# Mutations at a minibinder interface with an RxLR effector-like protein

The target was secreted RxLR effector protein 161-like from Schizophora, possibly a single domain of it.

Target sequence: MSDCNATSTPMDYNQKLSSSMSPQDEETKQQMSKIPYMQAIGCLLFAAQITRPDICYAVNLLSRFGTNPGKPHWEAVKRVMRYLKGTIDKGIVYKRQAEDDIKGFCDADWAGDVDNRQSTTGYVFVYQSGAISWSTKKQKTVALSSTEAEFMSLTAAIQESVWLKRLEAELNPNSGKSMLLYCDNKGALQVALNNNYSPRTKHVDIKAKFIRQKIDEKEVILENLCTDEMVADVLTKAVTPQKLNYFVKYVGLY

Starting binder sequence: DEAEEELLALLAEVEENNLSFREVAEEVQRVADKYGISLAEAIRIFRQGARQSGKFPDLLLRQ

A model of the two together, with the target as the first chain:
């Protein structure tokens, strides 16, 4: 079998899947109902959440079409499975180091959901050269700018960093170090680092106060990172093979 | 594998017995030591397992 074409990425970055591709007539719905779409999604979700952060965005996106999947959605699910089949021996490898610290990356894809313009939050934390925590999640509210979308992603990442830092403190009580968290949106960093932010809603105001508290307590340090090096992009959008290769090396997936 | 099964089973124990952060950290370390896996790998399995199951969204709420 010389025609096995393992795809280089789990999702084509040029394709924009939407519910408009779902079947509209009952005959096509009946044909698609015979396909085990949600069963395949369930298996892929387990891999995405436990061992394979590289497929996390793709599986999160495809899960949104589970109630009425169309053929383009199923073909995309099969692509993820082909990608996994071609990379079946990959796992996260960790390198023990005496002074390695946990660090995090967060990103948001502003208004990336074609159907409802909700943004996607993504973050990943790395320890001992491998990913230890990651998440892809569609935001529940509609962000009105890329800065606001990134600010919500930053909030989620800081909550995770607090959790990880508390766990680390119980295992190594000598640590007084702040957790380093990278963000590539300077506007969101400005909102987080000073008091000139004008929040639109009570929920945003509460999140801003939470973030500033964690910075003031020196639990978290926020740093800017250029977009080309933002590993969390893979968790919020479909990316090029080059960007995916950067991600998998950085998170220890080889 | 056995380390993964034990770490995922710890999730149920945390909920059932209201384990503290210290107790969770100690169990994660114990399983890592028992099976000879890195602490980072044990943390990954536990944390991502908790996320996958939807349990313990915030272990920081223990008073």
């Amino acid at each position: 079998m010389s025609d096995c074409n393992a795809t280089s990425t789990p999702m084509d970055y040029n394709q924009k899947l939407s519910s408009s591709m779902s079947p509209q007539d009952e005959e096509t719905k009946q044909q698609m109902s015979k396909i085990p779409y949600m069963q395949a999604i369930g298996c892929l979700l387990f891999a995405a959440q436990i061992t394979r952060p590289d497929i996390c965005y793709a599986v999160n996106l495809l899960s949104r079409f589970g109630t009425n999947p169309g053929k383009p959605h199923w073909e995309a699910v099969k692509r993820v499975m082909r990608y996994l089949k071609g990379t079946i021996d990959k796992g996260i490898v960790y390198k023990r180091q005496a002074e390695d610290d946990i660090k995090g990356f967060c990103d948001a894809d502003w208004a990336g959901d074609v159907d409802n313009r909700q943004s996607t939050t993504g973050y990943v934390f790395v320890y001992q050269s491998g990913a230890i925590s990651w998440s892809t999640k569609k935001q529940k509210t509609v962000a009105l700018s890329s800065t606001e979308a990134e600010f919500m992603s930053l909030t989620a990442a800081i909550q995770e960093s607090v959790w990880l830092k508390r766990l680390e403190a119980e295992l190594n009580p000598n640590s007084g170090k702040s957790m380093l968290l990278y963000c590539d949106n300077k506007g969101a960093l400005q909102v987080a680092l000073n008091n000139n932010y004008s929040p639109r809603t009570k929920h945003v105001d509460i999140k801003a106060k939470f973030i500033r508290q964690k910075i003031d307590e020196k639990e978290v340090i926020l740093e800017n990172l250029c977009t080309d090096e933002m590993v969390a992009d893979v968790l919020t959008k479909a990316v090029t093979p080059q960007k995916l290769n950067y991600f998998v090396k950085y998170v220890g997936l080889y | 594998d056995e380390a993964e099964e034990e770490l995922l089973a710890l999730l149920a124990e945390v909920e059932e017995n209201n384990l503290s952060f210290r107790e969770v950290a100690e169990e994660v370390q114990r399983v890592a030591d028992k099976y000879g896996i890195s602490l980072a790998e044990a943390i990954r399995i536990f944390r991502q397992g908790a996320r996958q199951s939807g349990k313990f969204p915030d272990l920081l709420l223990r008073q």

All structures and binding effects described here were predicted by computation, and none was measured experimentally.

## 1. G36D

The first variant placed aspartate at Gly36, a binder loop residue with no steady target contact. Predicted binding was essentially unchanged, and the starting design remained the current lead. Asp36 formed a salt bridge and a backbone hydrogen bond with target Arg96. The charges were complementary, but such a pair may gain little over being solvated by water.

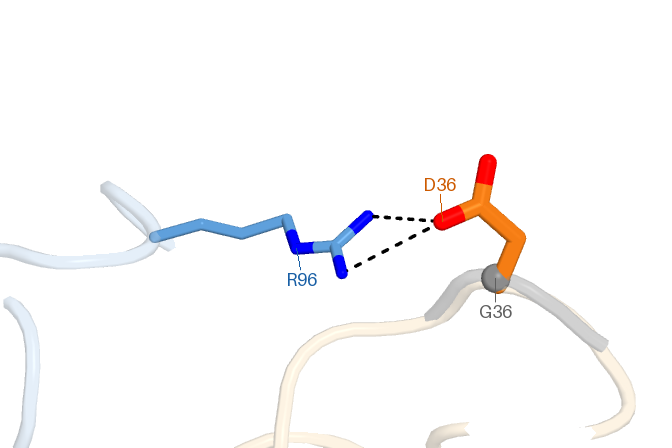
G36D beside target Arg96, with the old side chain in gray, the new one in orange and target residues in blue. Here and below, any dashes link polar atoms that lie close in one sampled model; some don't hold up in repeat predictions, and the text doesn't count them.

## 2. R44P

Arg44, in the binder's third helix, hydrogen-bonded to target Tyr94 and the Ile50 backbone while resting against Ile132 and Trp134. Substituting proline caused a large predicted loss. Pro44 kept only the Ile132 contact. The missing hydrogen bonds were a likely cause, and proline may also have strained the helix.

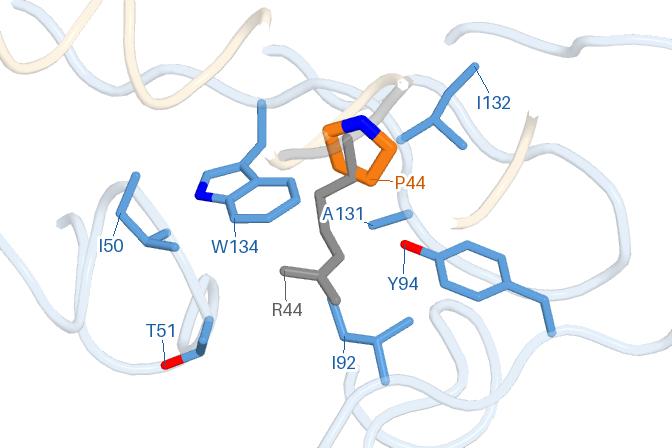
R44P with target Ile50, Tyr94, Ile132 and Trp134.

## 3. R51I

Further along that helix, Arg51 formed a salt bridge with target Glu160, hydrogen-bonded to Tyr123, Ser133 and the Trp134 backbone, and touched Ser135. With isoleucine in its place, the variant ranked about the same and was not retained. Ile51 only grazed the target, so the contacts did not explain the result. Perhaps the cost of desolvating arginine had offset its polar bonds.

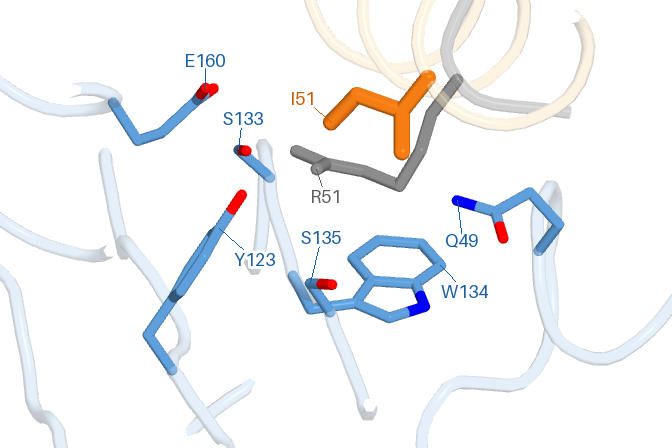
R51I with target Tyr123, Ser133, Trp134, Ser135 and Glu160.

## 4. R47N

Binder Arg47, also in the third helix, paired with target Glu160 and lay against Trp163. Computed binding went down sharply when it became asparagine. The variant could not be placed reliably on the target, leaving its contacts unknown. A short, neutral amide was probably unable to reach the carboxylate while also covering the indole ring.

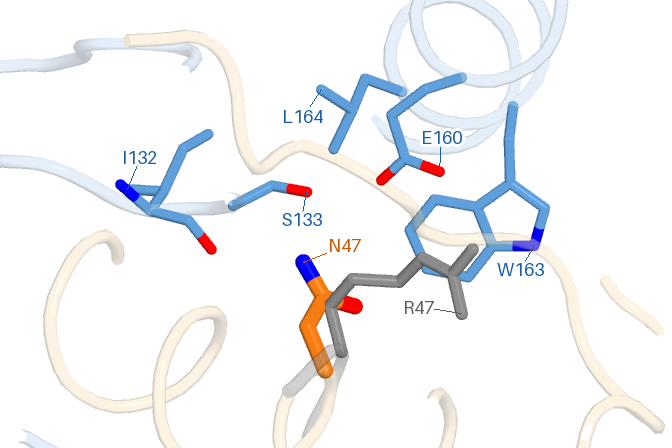
R47N, overlaid on the earlier design's pose, with target Glu160 and Trp163.

## 5. A40G

This mutation removed the methyl group of Ala40, which sat early in the third helix against target Tyr94, Tyr127 and Gln128. Predicted binding improved, and the variant became the current lead.

Gly40 made a backbone hydrogen bond to Gln128. Binder Ile43 gained contacts with target Tyr127 and Leu171, and binder Gln52 with Ile50, although the binder's tail lost some contact around Trp163. Glycine usually destabilizes a helix, but here it may have let the helix settle closer to the target.

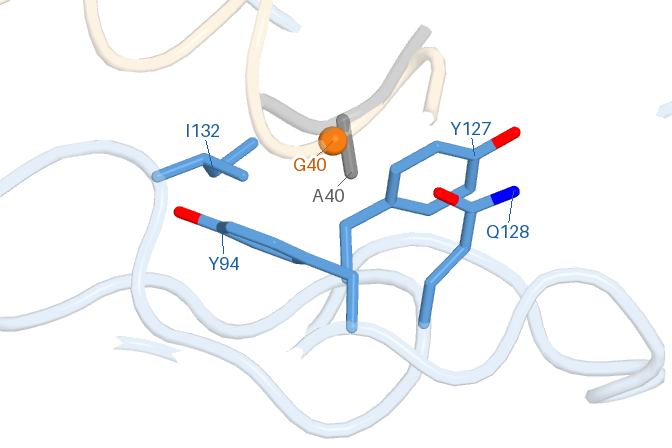
A40G with target Tyr94, Tyr127, Gln128 and Ile132.

## 6. G40M

Methionine next replaced binder Gly40, whose backbone bonded to target Gln128. The variant ranked far worse, so glycine stayed. Met40 touched target Tyr94, Tyr127 and Ile132, but the backbone bond disappeared and binder Ile43 lost Tyr127 and Ile132. The order of glycine, then alanine, then methionine suggested a tight space where added bulk displaced more useful contacts.

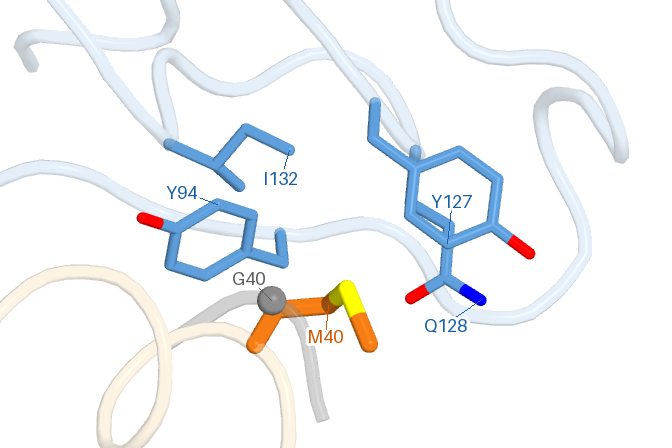
G40M with target Tyr94, Tyr127, Gln128 and Ile132.

## 7. R47E

This mutation reversed the charge of binder Arg47, the partner of target Glu160 and Trp163. The result was a large predicted loss, with no dependable model of the complex. Glutamate would have brought a negative charge near Glu160, plausibly replacing attraction with repulsion. Since neutral asparagine had also fared badly, losing arginine's interactions may have been enough by itself.

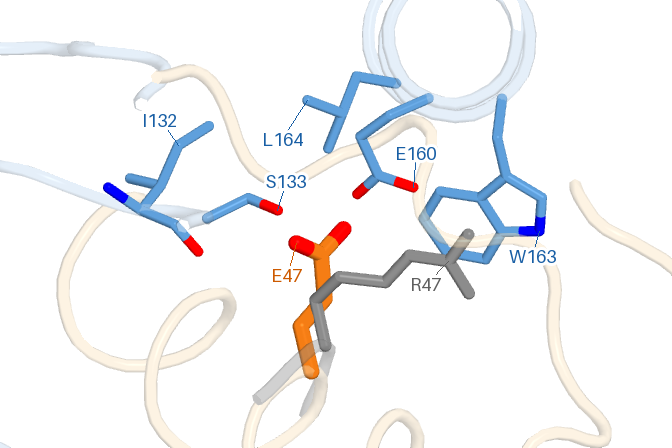
R47E, superimposed on the earlier design's pose, with target Glu160 and Trp163.

## 8. R22K

Arg22, in the binder's second helix, touched target Glu170 in the current lead, though without the salt bridge seen in the starting design. Exchanging it for lysine left computed binding about level, and arginine was kept. Lys22 touched the same glutamate, while binder Leu59 gained a backbone hydrogen bond to target Trp163. Either long, positive side chain appeared adequate here.

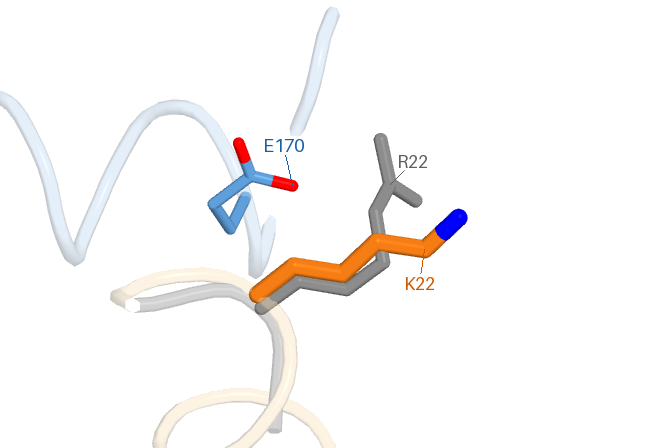
R22K beside target Glu170.

## 9. L39F

Leu39, in the binder's third helix, only brushed target Tyr127, Gln128 and Leu171. Phenylalanine at this position greatly reduced predicted binding. The ring met Leu171, but binder Ile43 lost both that residue and Tyr127, and binder Ala25 shifted its contact from Glu170 to Leu167. The larger side chain probably disturbed the fit of both helices, which a new bond from binder Ser38 to target Gln128 did not repair.

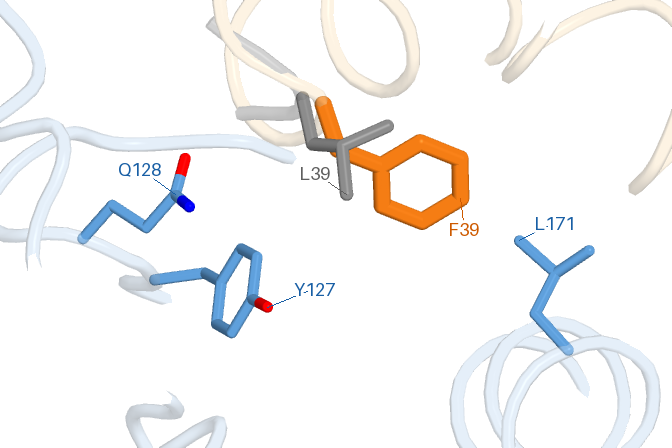
L39F with target Tyr127, Gln128 and Leu171.

## 10. R44V

Valine was tried at binder Arg44, which bonded to target Tyr94 and the Ile50 backbone and leaned on Ile132 and Trp134. Computed binding fell steeply. Val44 preserved both hydrophobic contacts but neither hydrogen bond. Together with the proline variant, this pointed to arginine's reach and polar tip as important, although valine is also a poor helix former.

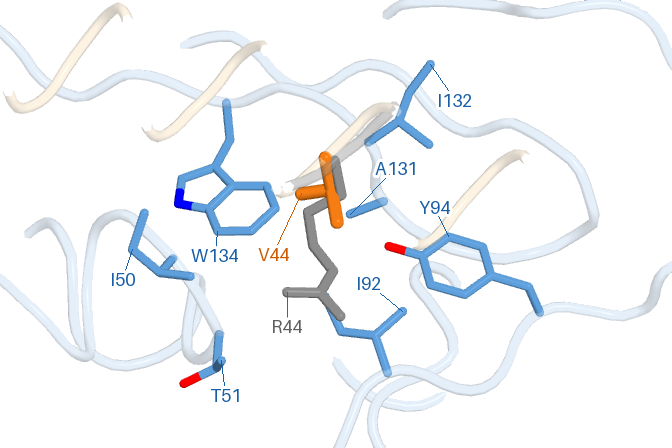
R44V with target Ile50, Tyr94, Ile132 and Trp134.

## 11. F21Y

Phe21, in the binder's second helix, nestled against target Trp163, Arg166 and Leu167. Adding a hydroxyl to make tyrosine gave a predicted gain, and this variant, carrying A40G/F21Y, became the current lead.

Tyr21 touched the same residues, and binder Leu59 gained a backbone hydrogen bond to Trp163. That bond had also appeared with R22K without benefit, so the contacts offered no clear explanation. The hydroxyl may have suited the polar surroundings of Arg166 while the ring preserved the hydrophobic fit.

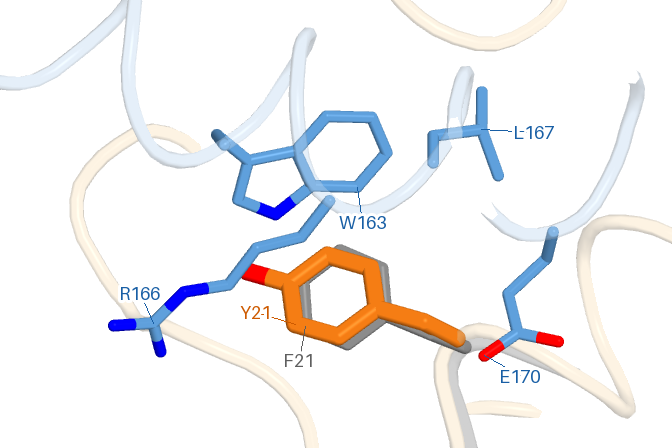
F21Y with target Trp163, Arg166, Leu167 and Glu170.

## 12. Q48N

Gln48, in the binder's third helix, hydrogen-bonded to the backbones of target Gln49 and Trp134 and contacted Ile50 and Ser133. Shortened to asparagine, it yielded a variant that ranked worse. Asn48 bonded to the Gln49 and Ile50 backbones, giving up the Trp134 bond and the Ser133 contact, and binder Arg51 lost touch with Ser135. Glutamine's extra methylene seemed necessary to span the target's helix and strand.

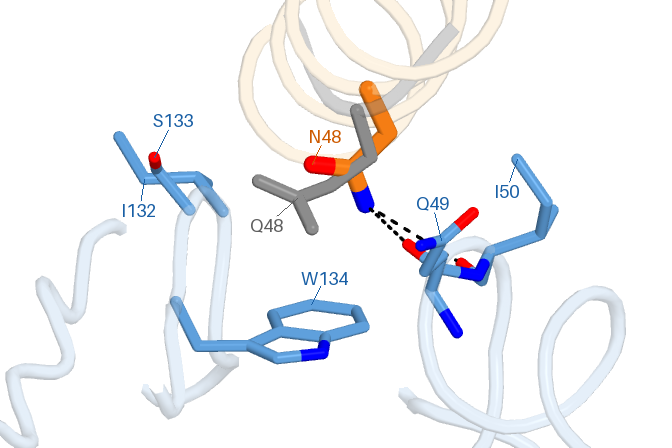
Q48N with target Gln49, Ile50, Ser133 and Trp134.

## 13. G36D

Aspartate was tried again at binder Gly36, whose backbone now hydrogen-bonded to target Arg96. There was no appreciable change in predicted binding, and the current lead stood. Asp36 kept the backbone bond and added a salt bridge to Arg96. In both backgrounds, then, this charge pair seemed to contribute little.

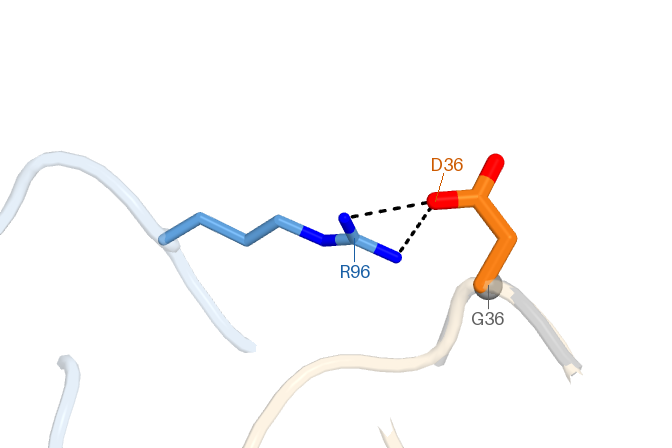
G36D beside target Arg96.

## 14. R47W

Tryptophan replaced binder Arg47, which was still paired with target Glu160 alongside Trp163. Computed binding went down, though less drastically than with asparagine or glutamate in earlier leads.

Trp47 hydrogen-bonded to Glu160 and contacted Ser133, Trp163, Leu164 and Leu167. Meanwhile binder Val24 and Ile43 lost target Leu167, and binder Phe46 lost Trp163. As a large hydrogen-bond donor, tryptophan probably filled part of arginine's role, but it lacked the charge and appeared to crowd its neighbors.

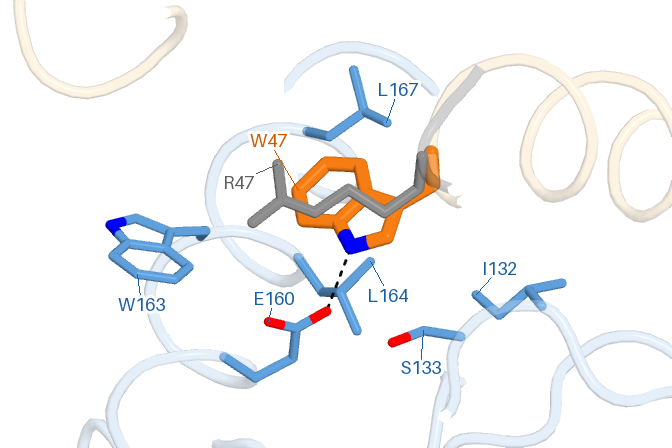
R47W with target Ser133, Glu160, Trp163, Leu164 and Leu167.

## 15. A25Y

Ala25, in the binder's second helix, faced target Glu170 and Leu171. Enlarging it to tyrosine brought a large predicted loss. Tyr25 kept those contacts and added Leu167, but binder Gly36 lost its bond to Arg96, and binder Leu60 and Leu61 left Trp163 as Leu59 moved against it. These distant changes suggested that the ring had wedged the binder out of position.

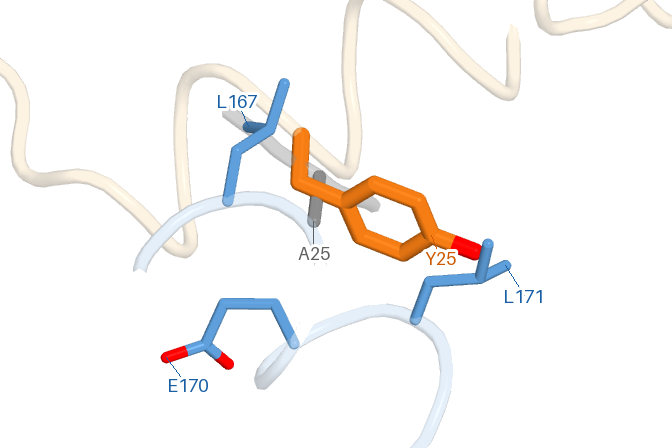
A25Y with target Leu167, Glu170 and Leu171.

## The final design and what the target favors

The best design carried A40G/F21Y. It ranked far better than the starting binder, and its interface was predicted with confidence.

Final binder sequence: DEAEEELLALLAEVEENNLSYREVAEEVQRVADKYGISLGEAIRIFRQGARQSGKFPDLLLRQ

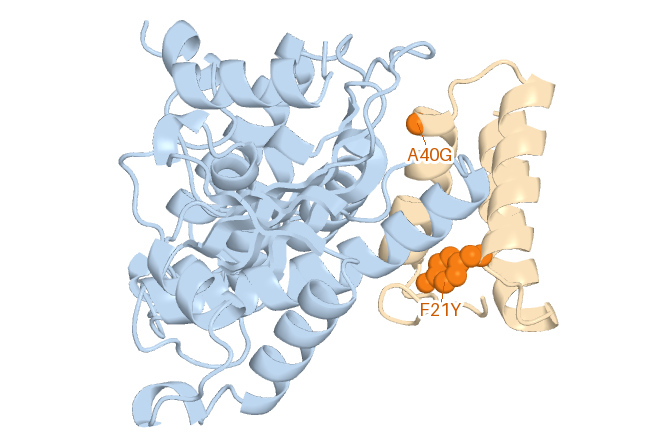
The final complex, with the target in pale blue, the binder in pale orange and the side chains that differ from the start as orange spheres.

The predictions favored long polar side chains along the binder's third helix. Arg44 reached target Tyr94 and the Ile50 backbone, Arg47 paired with Glu160 beside Trp163, and Gln48 bridged the Gln49 and Trp134 backbones. Every replacement tried at these positions reduced predicted binding. Binder Arg51 was replaceable despite its polar network, position 22 accepted either arginine or lysine, and an acid at position 36 added no clear benefit.

On the hydrophobic side, the predictions favored tyrosine at binder position 21, against target Trp163, Arg166 and Leu167. Binder Ile43 was never mutated, but its contacts with target Tyr127, Ile132, Leu167 and Leu171 were partly lost in several poorly ranked variants and appeared worth protecting. Around it, the models preferred glycine at 40, alanine at 25 and leucine at 39. They argued against extra bulk at those sites, and against shortening or neutralizing the arginines at 44 and 47, or trimming the glutamine at 48.